# Designing a minibinder against GreA

The target is the transcription elongation factor GreA from Buchnera aphidicola subsp. Acyrthosiphon pisum. The site is made mostly of loops, including the N-terminal segment, with contributions from strands and a helix.

Target sequence: MINLIPMTVRGAEKLRRELKKLKSINRPRIIAAIAEAREHGDLKENAEYHSAREEQSFCEGRIKEIELKLSNSQIIDVTKISNNGRVIFGSTVSILNIKNNEKFTYRIVGDDESDFKKNLISINSPIARGLIGKEINDVVIICTPGGDVEYKILKINYI

Starting binder, 90 residues: GMSKEEVLEEAKRIAKKIIKKWDDGEISKEEAMEEAFQEIYNLFKELGLNEAMAYFYTLGLHLEEKAPKLNAKELVEEFDKLLEEVISEI

Predicted complex (target, then binder):
């Protein structure tokens, strides 16, 4: 599975928007900044020129990184899959901690898309691995640093 | 086009063939796992079976976790079970 890198549609769209901004806005702005700095004299002593060239390097590096991610990733669109009640990559899952009745809702996403503050958990995280393949009303045991926690799956959406 | 039954049998054939390469000592277990998952995924991709691709990736993670403890015969059996489940979801 190492060579199969999944990405959600939302994750791919976010990367495509960033790529467009980098190519259409940042890159032309940086090229203009380099040209303007060159008009002001000796390139070796020109801090403005060297700063612009450094920004160019970061911009071009990020462009390459995004292009590789989009090229190497398999986009999975769960909204086009019939929801038969099974947790898969891209699912939004509501769970209940059986001991204390706390409820959580997470979306299972790729490693590069994870953001715990936004309830986006990596497919490779312990909680996602425990949920994958399970159905509504299944009880799963997740190993956390604070001990094992039992969760019941309340709802599965492909949104 | 291929029927569901034909796809299932082709995917099983691919897994069995590649696992036999490991069993015969031609490649490592890790290489066989990577090759089997990649070739079966590509089969689904070439056939445009997007649901099979999603289920195969997702449910295959469990097989990947089990694989270190399985011999070649057991690994083929687990691939067969995984593939039957994937095809049943589409």
């Amino acid at each position: 599975m190492i060579n199969l890198i999944p990405m959600t549609v939302r994750g791919a769209e976010k990367l495509r928007r960033e790529l467009k901004k980098l190519k259409s806005i940042n890159r032309p702005r940086i090229i203009a900044a380099i040209a303007e700095a060159r008009e002001h004299g000796d390139l070796k002593e020109n801090a403005e020129y060297h700063s612009a060239r450094e920004e160019q390097s970061f911009c071009e590096g990020r462009i390459k990184e995004i292009e590789l991610k989009l090229s190497n990733s398999q986009i999975i669109d769960v909204t086009k899959i019939s929801n038969n009640g099974r947790v898969i990559f891209g699912s939004t899952v509501s769970i209940l901690n059986i001991k204390n009745n706390e409820k959580f809702t997470y979306r299972i996403v790729g490693d590069d898309e994870s953001d715990f503050k936004k309830n986006l958990i990596s497919i490779n995280s312990p909680i996602a691995r425990g949920l994958i393949g399970k159905e509504i009303n299944d009880v799963v045991i997740i190993c956390t640093p604070g001990g094992d926690v039992e969760y019941k799956i309340l709802k599965i959406n492909y949104i | 086009g291929m029927s569901k039954e034909e796809v299932l049998e082709e995917a099983k054939r691919i897994a069995k063939k590649i696992i036999k390469k490991w069993d015969d000592g031609e490649i490592s277990k890790e290489e066989a796992m990577e090759e089997a998952f990649q070739e079966i995924y590509n089969l689904f991709k070439e056939l445009g079976l997007n649901e099979a691709m999603a289920y195969f990736y997702t449910l295959g993670l469990h097989l990947e976790e089990k694989a270190p403890k399985l011999n070649a015969k057991e690994l083929v059996e687990e691939f067969d079970k995984l593939l039957e489940e994937v095809i049943s979801e589409i």

Nothing here is measured: all structures and outcomes are computed predictions. Binder helix 3 lies across target residues I76, I88, I123 and I132, helix 2 meets the target's M1, L4 and Q74, and helix 4 reaches its N84 and R86. Each mutant is made from the running best, initially the starting binder, and compared with it.

## The central helix and its flanks

Would Y41→S/H62→M disrupt binding to the target?

Result: No, predicted binding looks undisturbed, and the running best stays. Binder Y41 packs against target L4 and Q74 and hydrogen-bonds to Q74, while binder H62 packs against target I132 and bonds to its backbone. Their replacements only graze the target. Both contacts seem dispensable here, though new packing elsewhere may compensate.

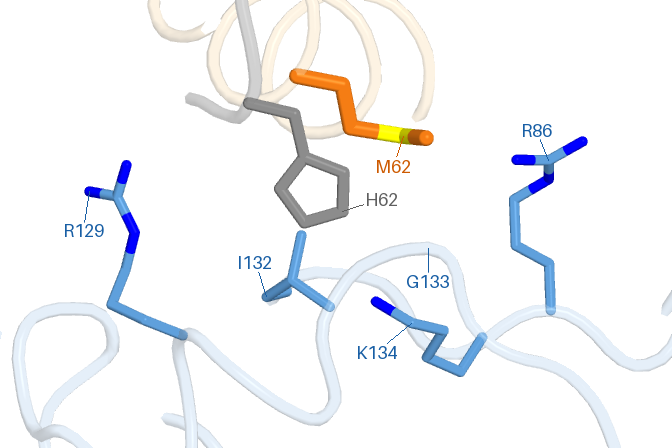
H62→M near target R86, I132 and G133, with the old side chain gray, the new one orange and target residues blue. Each close-up shows one of several predicted models, with close polar atoms joined by dashes; only those that persist from model to model count as bonds in the text.

How does Y41→T/T58→F alter the interaction with the target?

Result: The predicted interaction is greatly diminished. Binder T58 sits against target I88 and I132 and hydrogen-bonds to the backbone of target F89. Phenylalanine is larger and lacks the hydroxyl, a plausible cause, but the mutant cannot be placed reliably and the two mutations are not separated.

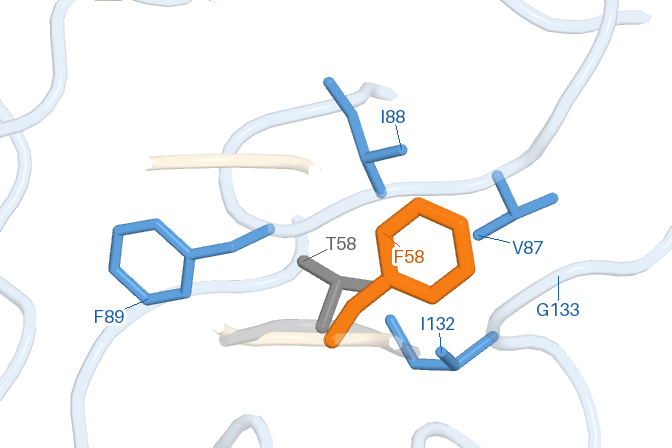
T58→F beside target I88, F89 and I132.

How does binding shift, if at all, with E89→Q?

Result: Predicted binding hardly shifts, and the mutation is not kept. Glutamine retains the hydrogen bond to target N84 but, being neutral, gives up the salt bridge to target R86. That charge appears optional, perhaps because binder E85 also pairs with the arginine.

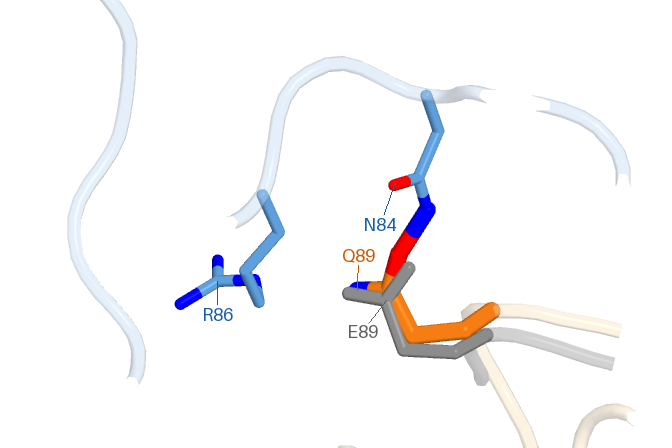
E89→Q with target N84 and R86.

Would T58→W bind any differently from the running best?

Result: Yes, it is predicted to bind far more weakly, with no dependable binding mode. This single mutation suggests that the space by target I88 and I132 cannot take a large ring, which also removes threonine's hydroxyl.

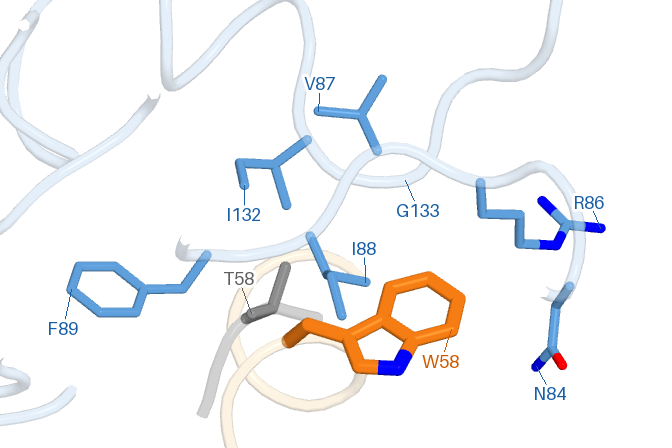
T58→W among target I88, F89 and I132.

## The patch around target L4 and I123

Would Q38→N/K45→E/Y57→W make the binder better?

Result: Probably not; it looks far worse in the prediction. Binder Q38 and K45 only brush the target, whereas binder Y57 rests on target M1, L4 and P6. The bulkier tryptophan is therefore a suspect, but there is no trustworthy complex to confirm it.

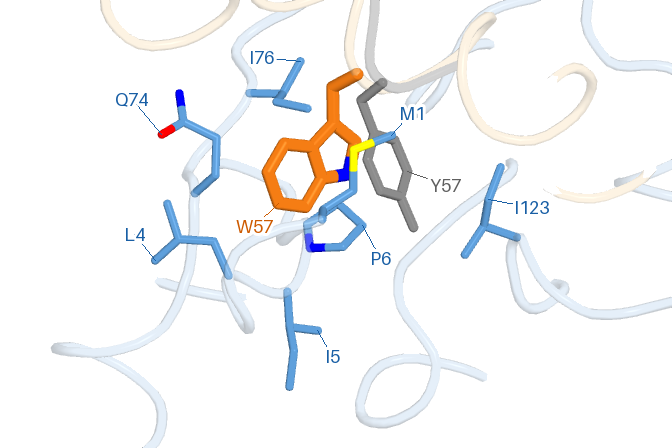
Y57→W near target M1, L4, P6 and I76.

Is the Y57→W/H62→M version a better binder than the running best?

Result: No, it is predicted to be much poorer, and its placement is uncertain. H62→M is tolerated in the first mutant, so suspicion again falls on tryptophan crowding the surface around target L4 and P6, though that mutation is not isolated.

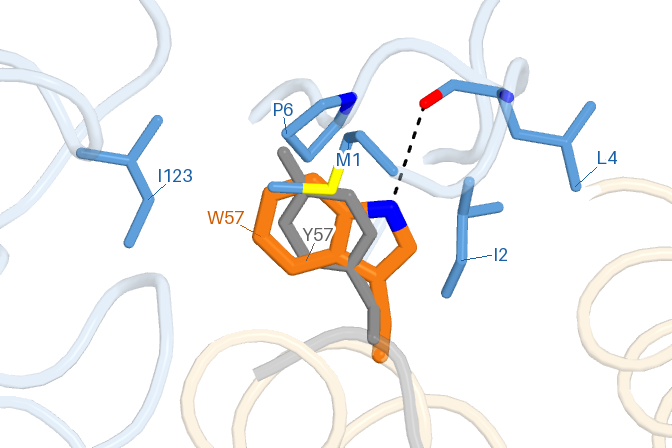
Y57→W beside target M1, L4 and P6.

Would Y57→L disrupt binding to the target?

Result: No, it greatly enhances predicted binding, and this mutant becomes the running best. Leucine keeps the contact with target L4 and exchanges target M1 and P6 for Q74 and I76. A compact aliphatic side chain seems to fit against these strand residues better than an aromatic ring does.

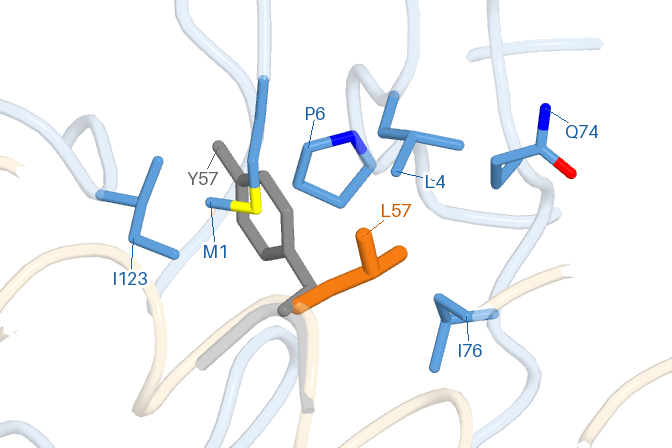
Y57→L with target L4, P6, Q74 and I76.

State how L61→E alters the interaction with the target.

Result: The computed interaction is sharply diminished, leaving no reliable arrangement. Binder L61 lies against target M1, I123, R129 and I132. Glutamate could in principle pair with the arginine, but burying a charge among the hydrophobic neighbors probably costs more.

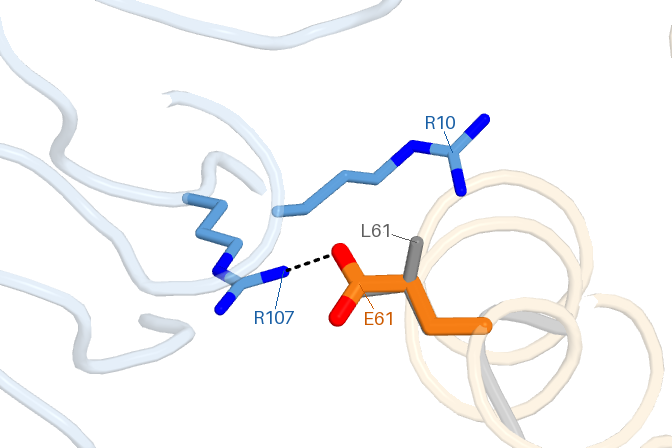
L61→E, with the old binder laid onto the new pose and target R10 and R107 drawn.

## The surface around target I88, and binder helix 1

Can you tell how binding shifts with E34→Y/T58→S/E89→Q?

Result: Predicted binding shifts upward, and all three mutations join the running best. Binder S58 preserves threonine's packing with target I88 and I132 and its bond to the target F89 backbone. Binder Y34 only skims target N3. Binder Q89 bonds to target N84 and loses the salt bridge to target R86, but also removes a negative charge near target E135. Relief of that repulsion may help, although no single mutation can be credited.

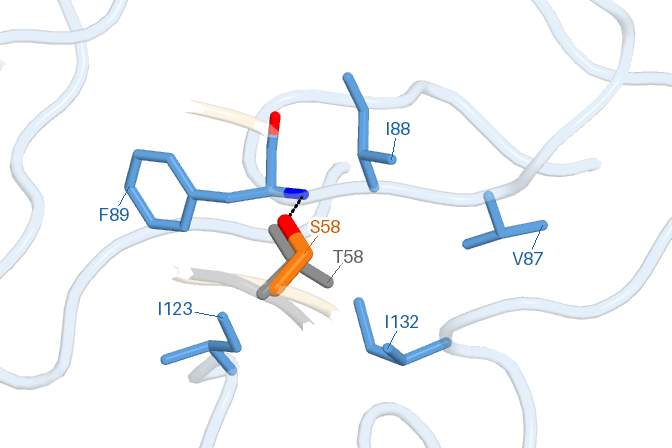
T58→S beside target I88, F89 and I132.

Would S58→N leave the binder binding any differently?

Result: Yes, far more weakly according to the prediction, which finds no convincing complex. Asparagine is polar, but its amide is larger than the hydroxyl that serine presents to the target F89 backbone. Together with the phenylalanine and tryptophan mutants, this suggests a tight limit on size.

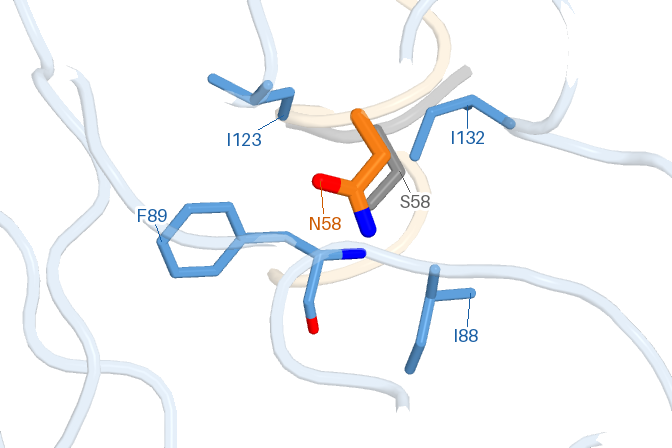
S58→N near target I88, F89 and I132.

Would I18→V/W22→F make the binder better?

Result: Probably not; predicted binding looks unchanged, and neither mutation is kept. Both positions lie in binder helix 1 and make no lasting contact with the target before or after, which may explain why smaller hydrophobic residues matter so little.

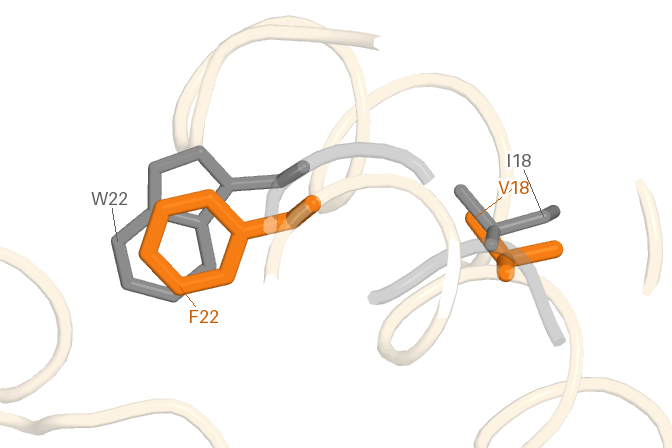
I18→V/W22→F, with no target residue close enough to draw.

## The target's N-terminus and the loop around R86

Is Y41→T/L59→W/E64→L a better binder than the running best?

Result: No, they are predicted to be on par, so the running best stays. Binder W59 packs against target R86, I88 and G133 and bonds to the target V87 backbone, where leucine makes only glancing contact. Meanwhile, binder T41 and L64 lose hydrogen bonds to target Q74 and M1, respectively. Gains and losses may cancel.

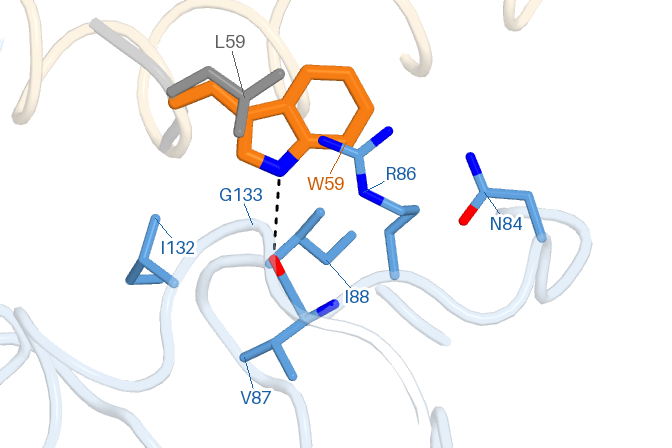
L59→W with target R86, V87, I88 and G133.

Would L57→P disrupt binding to the target?

Result: Yes, predicted binding is weakened. Proline touches target Q74 and I76 but gives up target L4, and binder Y41 loses its packing on L4 and its bond to Q74. Proline also lacks the backbone amide hydrogen that helices rely on, so it may distort helix 3.

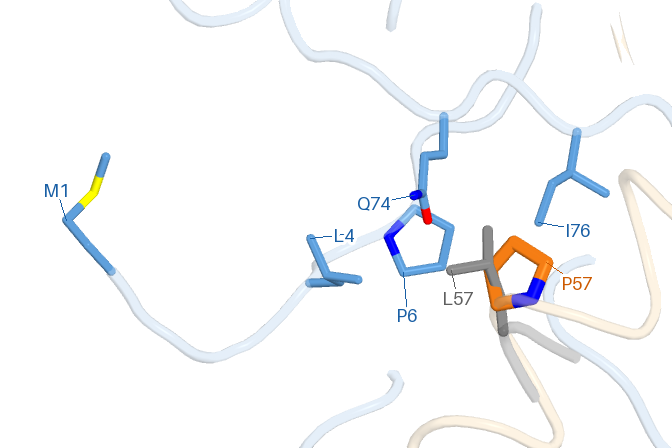
L57→P near target L4, Q74 and I76.

How does W22→F/Y55→R alter the interaction?

Result: The modelled interaction is essentially unaltered, and the mutant is set aside. Binder Y55 packs against target R86 and I88 and bonds to target Y158; arginine instead bonds to target N84 and the S82 backbone. The exchange seems even, despite loss of the salt bridge from binder E85. Binder position 22 stays out of contact.

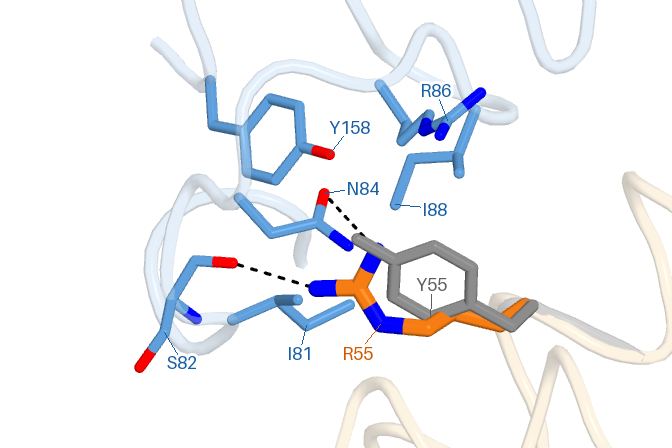
Y55→R among target S82, N84, R86, I88 and Y158.

Which way, if any, does binding shift with Q38→E/L57→Y?

Result: It shifts downward in the prediction. The restored tyrosine leaves target I76 for I2 and P6 while keeping L4, and binder Y41 loses its hold on target Q74. This agrees with the earlier advantage of leucine, although binder E38, which loses a faint contact, may contribute.

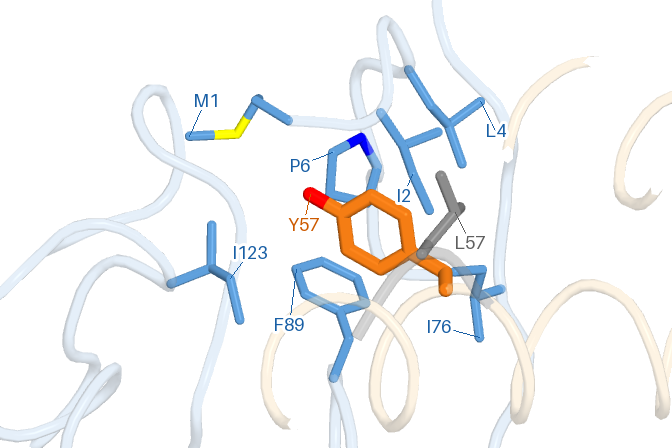
L57→Y with target I2, L4, P6 and I76.

## The contacts at target R86 and Q74

Would M53→K/E85→D bind any differently from the running best?

Result: Yes, it is predicted to bind more strongly, and it becomes the running best. Binder D85 keeps the salt bridge to target R86 with a shorter side chain, and binder Q89 gains a backbone hydrogen bond to target N84. Binder position 53 has no persistent contact either way. These small differences do not clearly explain the gain.

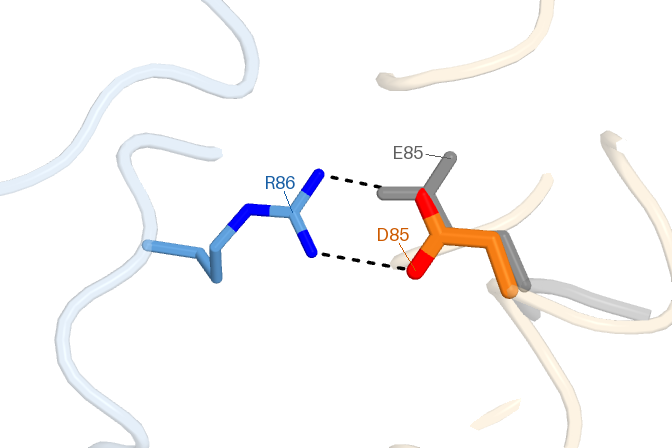
E85→D beside target R86.

Would F37→W/Y41→T/D85→W make the binder better?

Result: Probably not; its computed binding looks far worse. Binder W85 lies against target R86 but cannot form a salt bridge, binder T41 loses target L4 and the bond to Q74, and binder W37 remains peripheral. Since Y41→T is tolerated in another combination, the lost charge pair is a plausible but unproven cause.

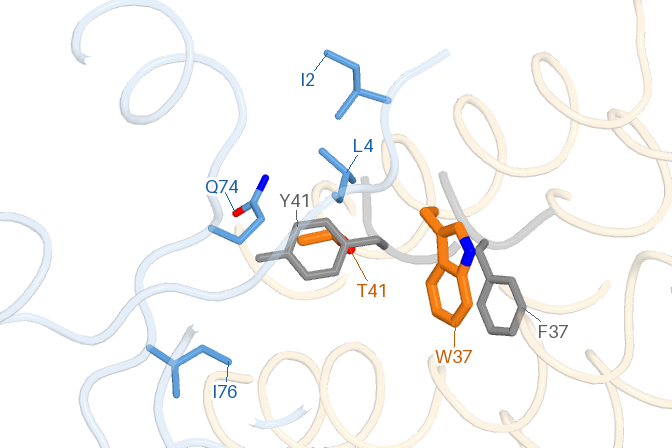
F37→W/Y41→T near target I2, L4, Q74 and I76.

Is the Y41→S/L57→F/E64→L version better than the running best?

Result: No, it is predicted to be a far poorer binder. Binder F57 retains target Q74 but loses L4 and I76. Binder S41 keeps only the hydrogen bond to target Q74, and binder L64 trades its contacts with target M1 for packing on L4. An aromatic ring at position 57 again seems unsuitable, though the three effects cannot be separated.

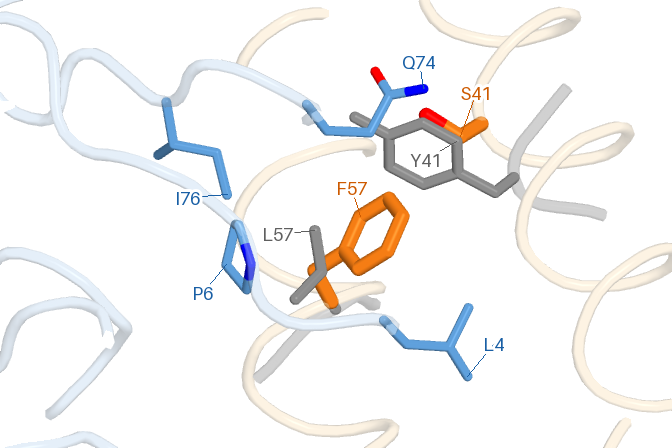
Y41→S/L57→F with target L4, P6, Q74 and I76.

## The whole interface

The best design carries E34→Y/M53→K/Y57→L/T58→S/E85→D/E89→Q. It is predicted to bind far better than the start, and its interface is modelled with confidence.

Final sequence: GMSKEEVLEEAKRIAKKIIKKWDDGEISKEEAMYEAFQEIYNLFKELGLNEAKAYFLSLGLHLEEKAPKLNAKELVEEFDKLLEDVISQI

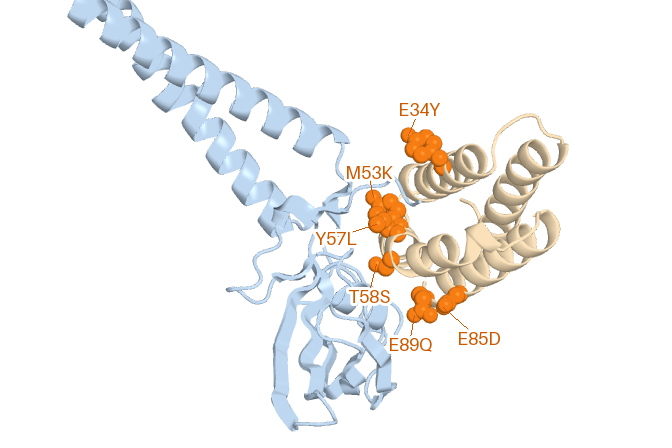
The final complex, with the target pale blue, the binder pale orange and side chains that differ from the start as orange spheres.

The predictions favor an interface carried by binder helix 3, with closely fitted side chains at its center. Position 57 does best with leucine against target L4, Q74 and I76, the only gain traced to a single mutation. Position 58 favors serine or threonine, small enough to sit by target I88 and I132 while bonding to the F89 backbone. Position 61 appears to need a hydrophobic side chain against target I123.

On binder helix 4, the predictions favor an acidic residue at 85 facing target R86, while neutral glutamine at 89 suffices to bond to target N84. Binder positions 41, 55, 59, 62 and 64 add contacts but accept substitutes in some combinations. The changes to avoid are aromatic rings or proline at 57, side chains larger than threonine at 58, a negative charge at 61 and, less certainly, loss of the acid at 85.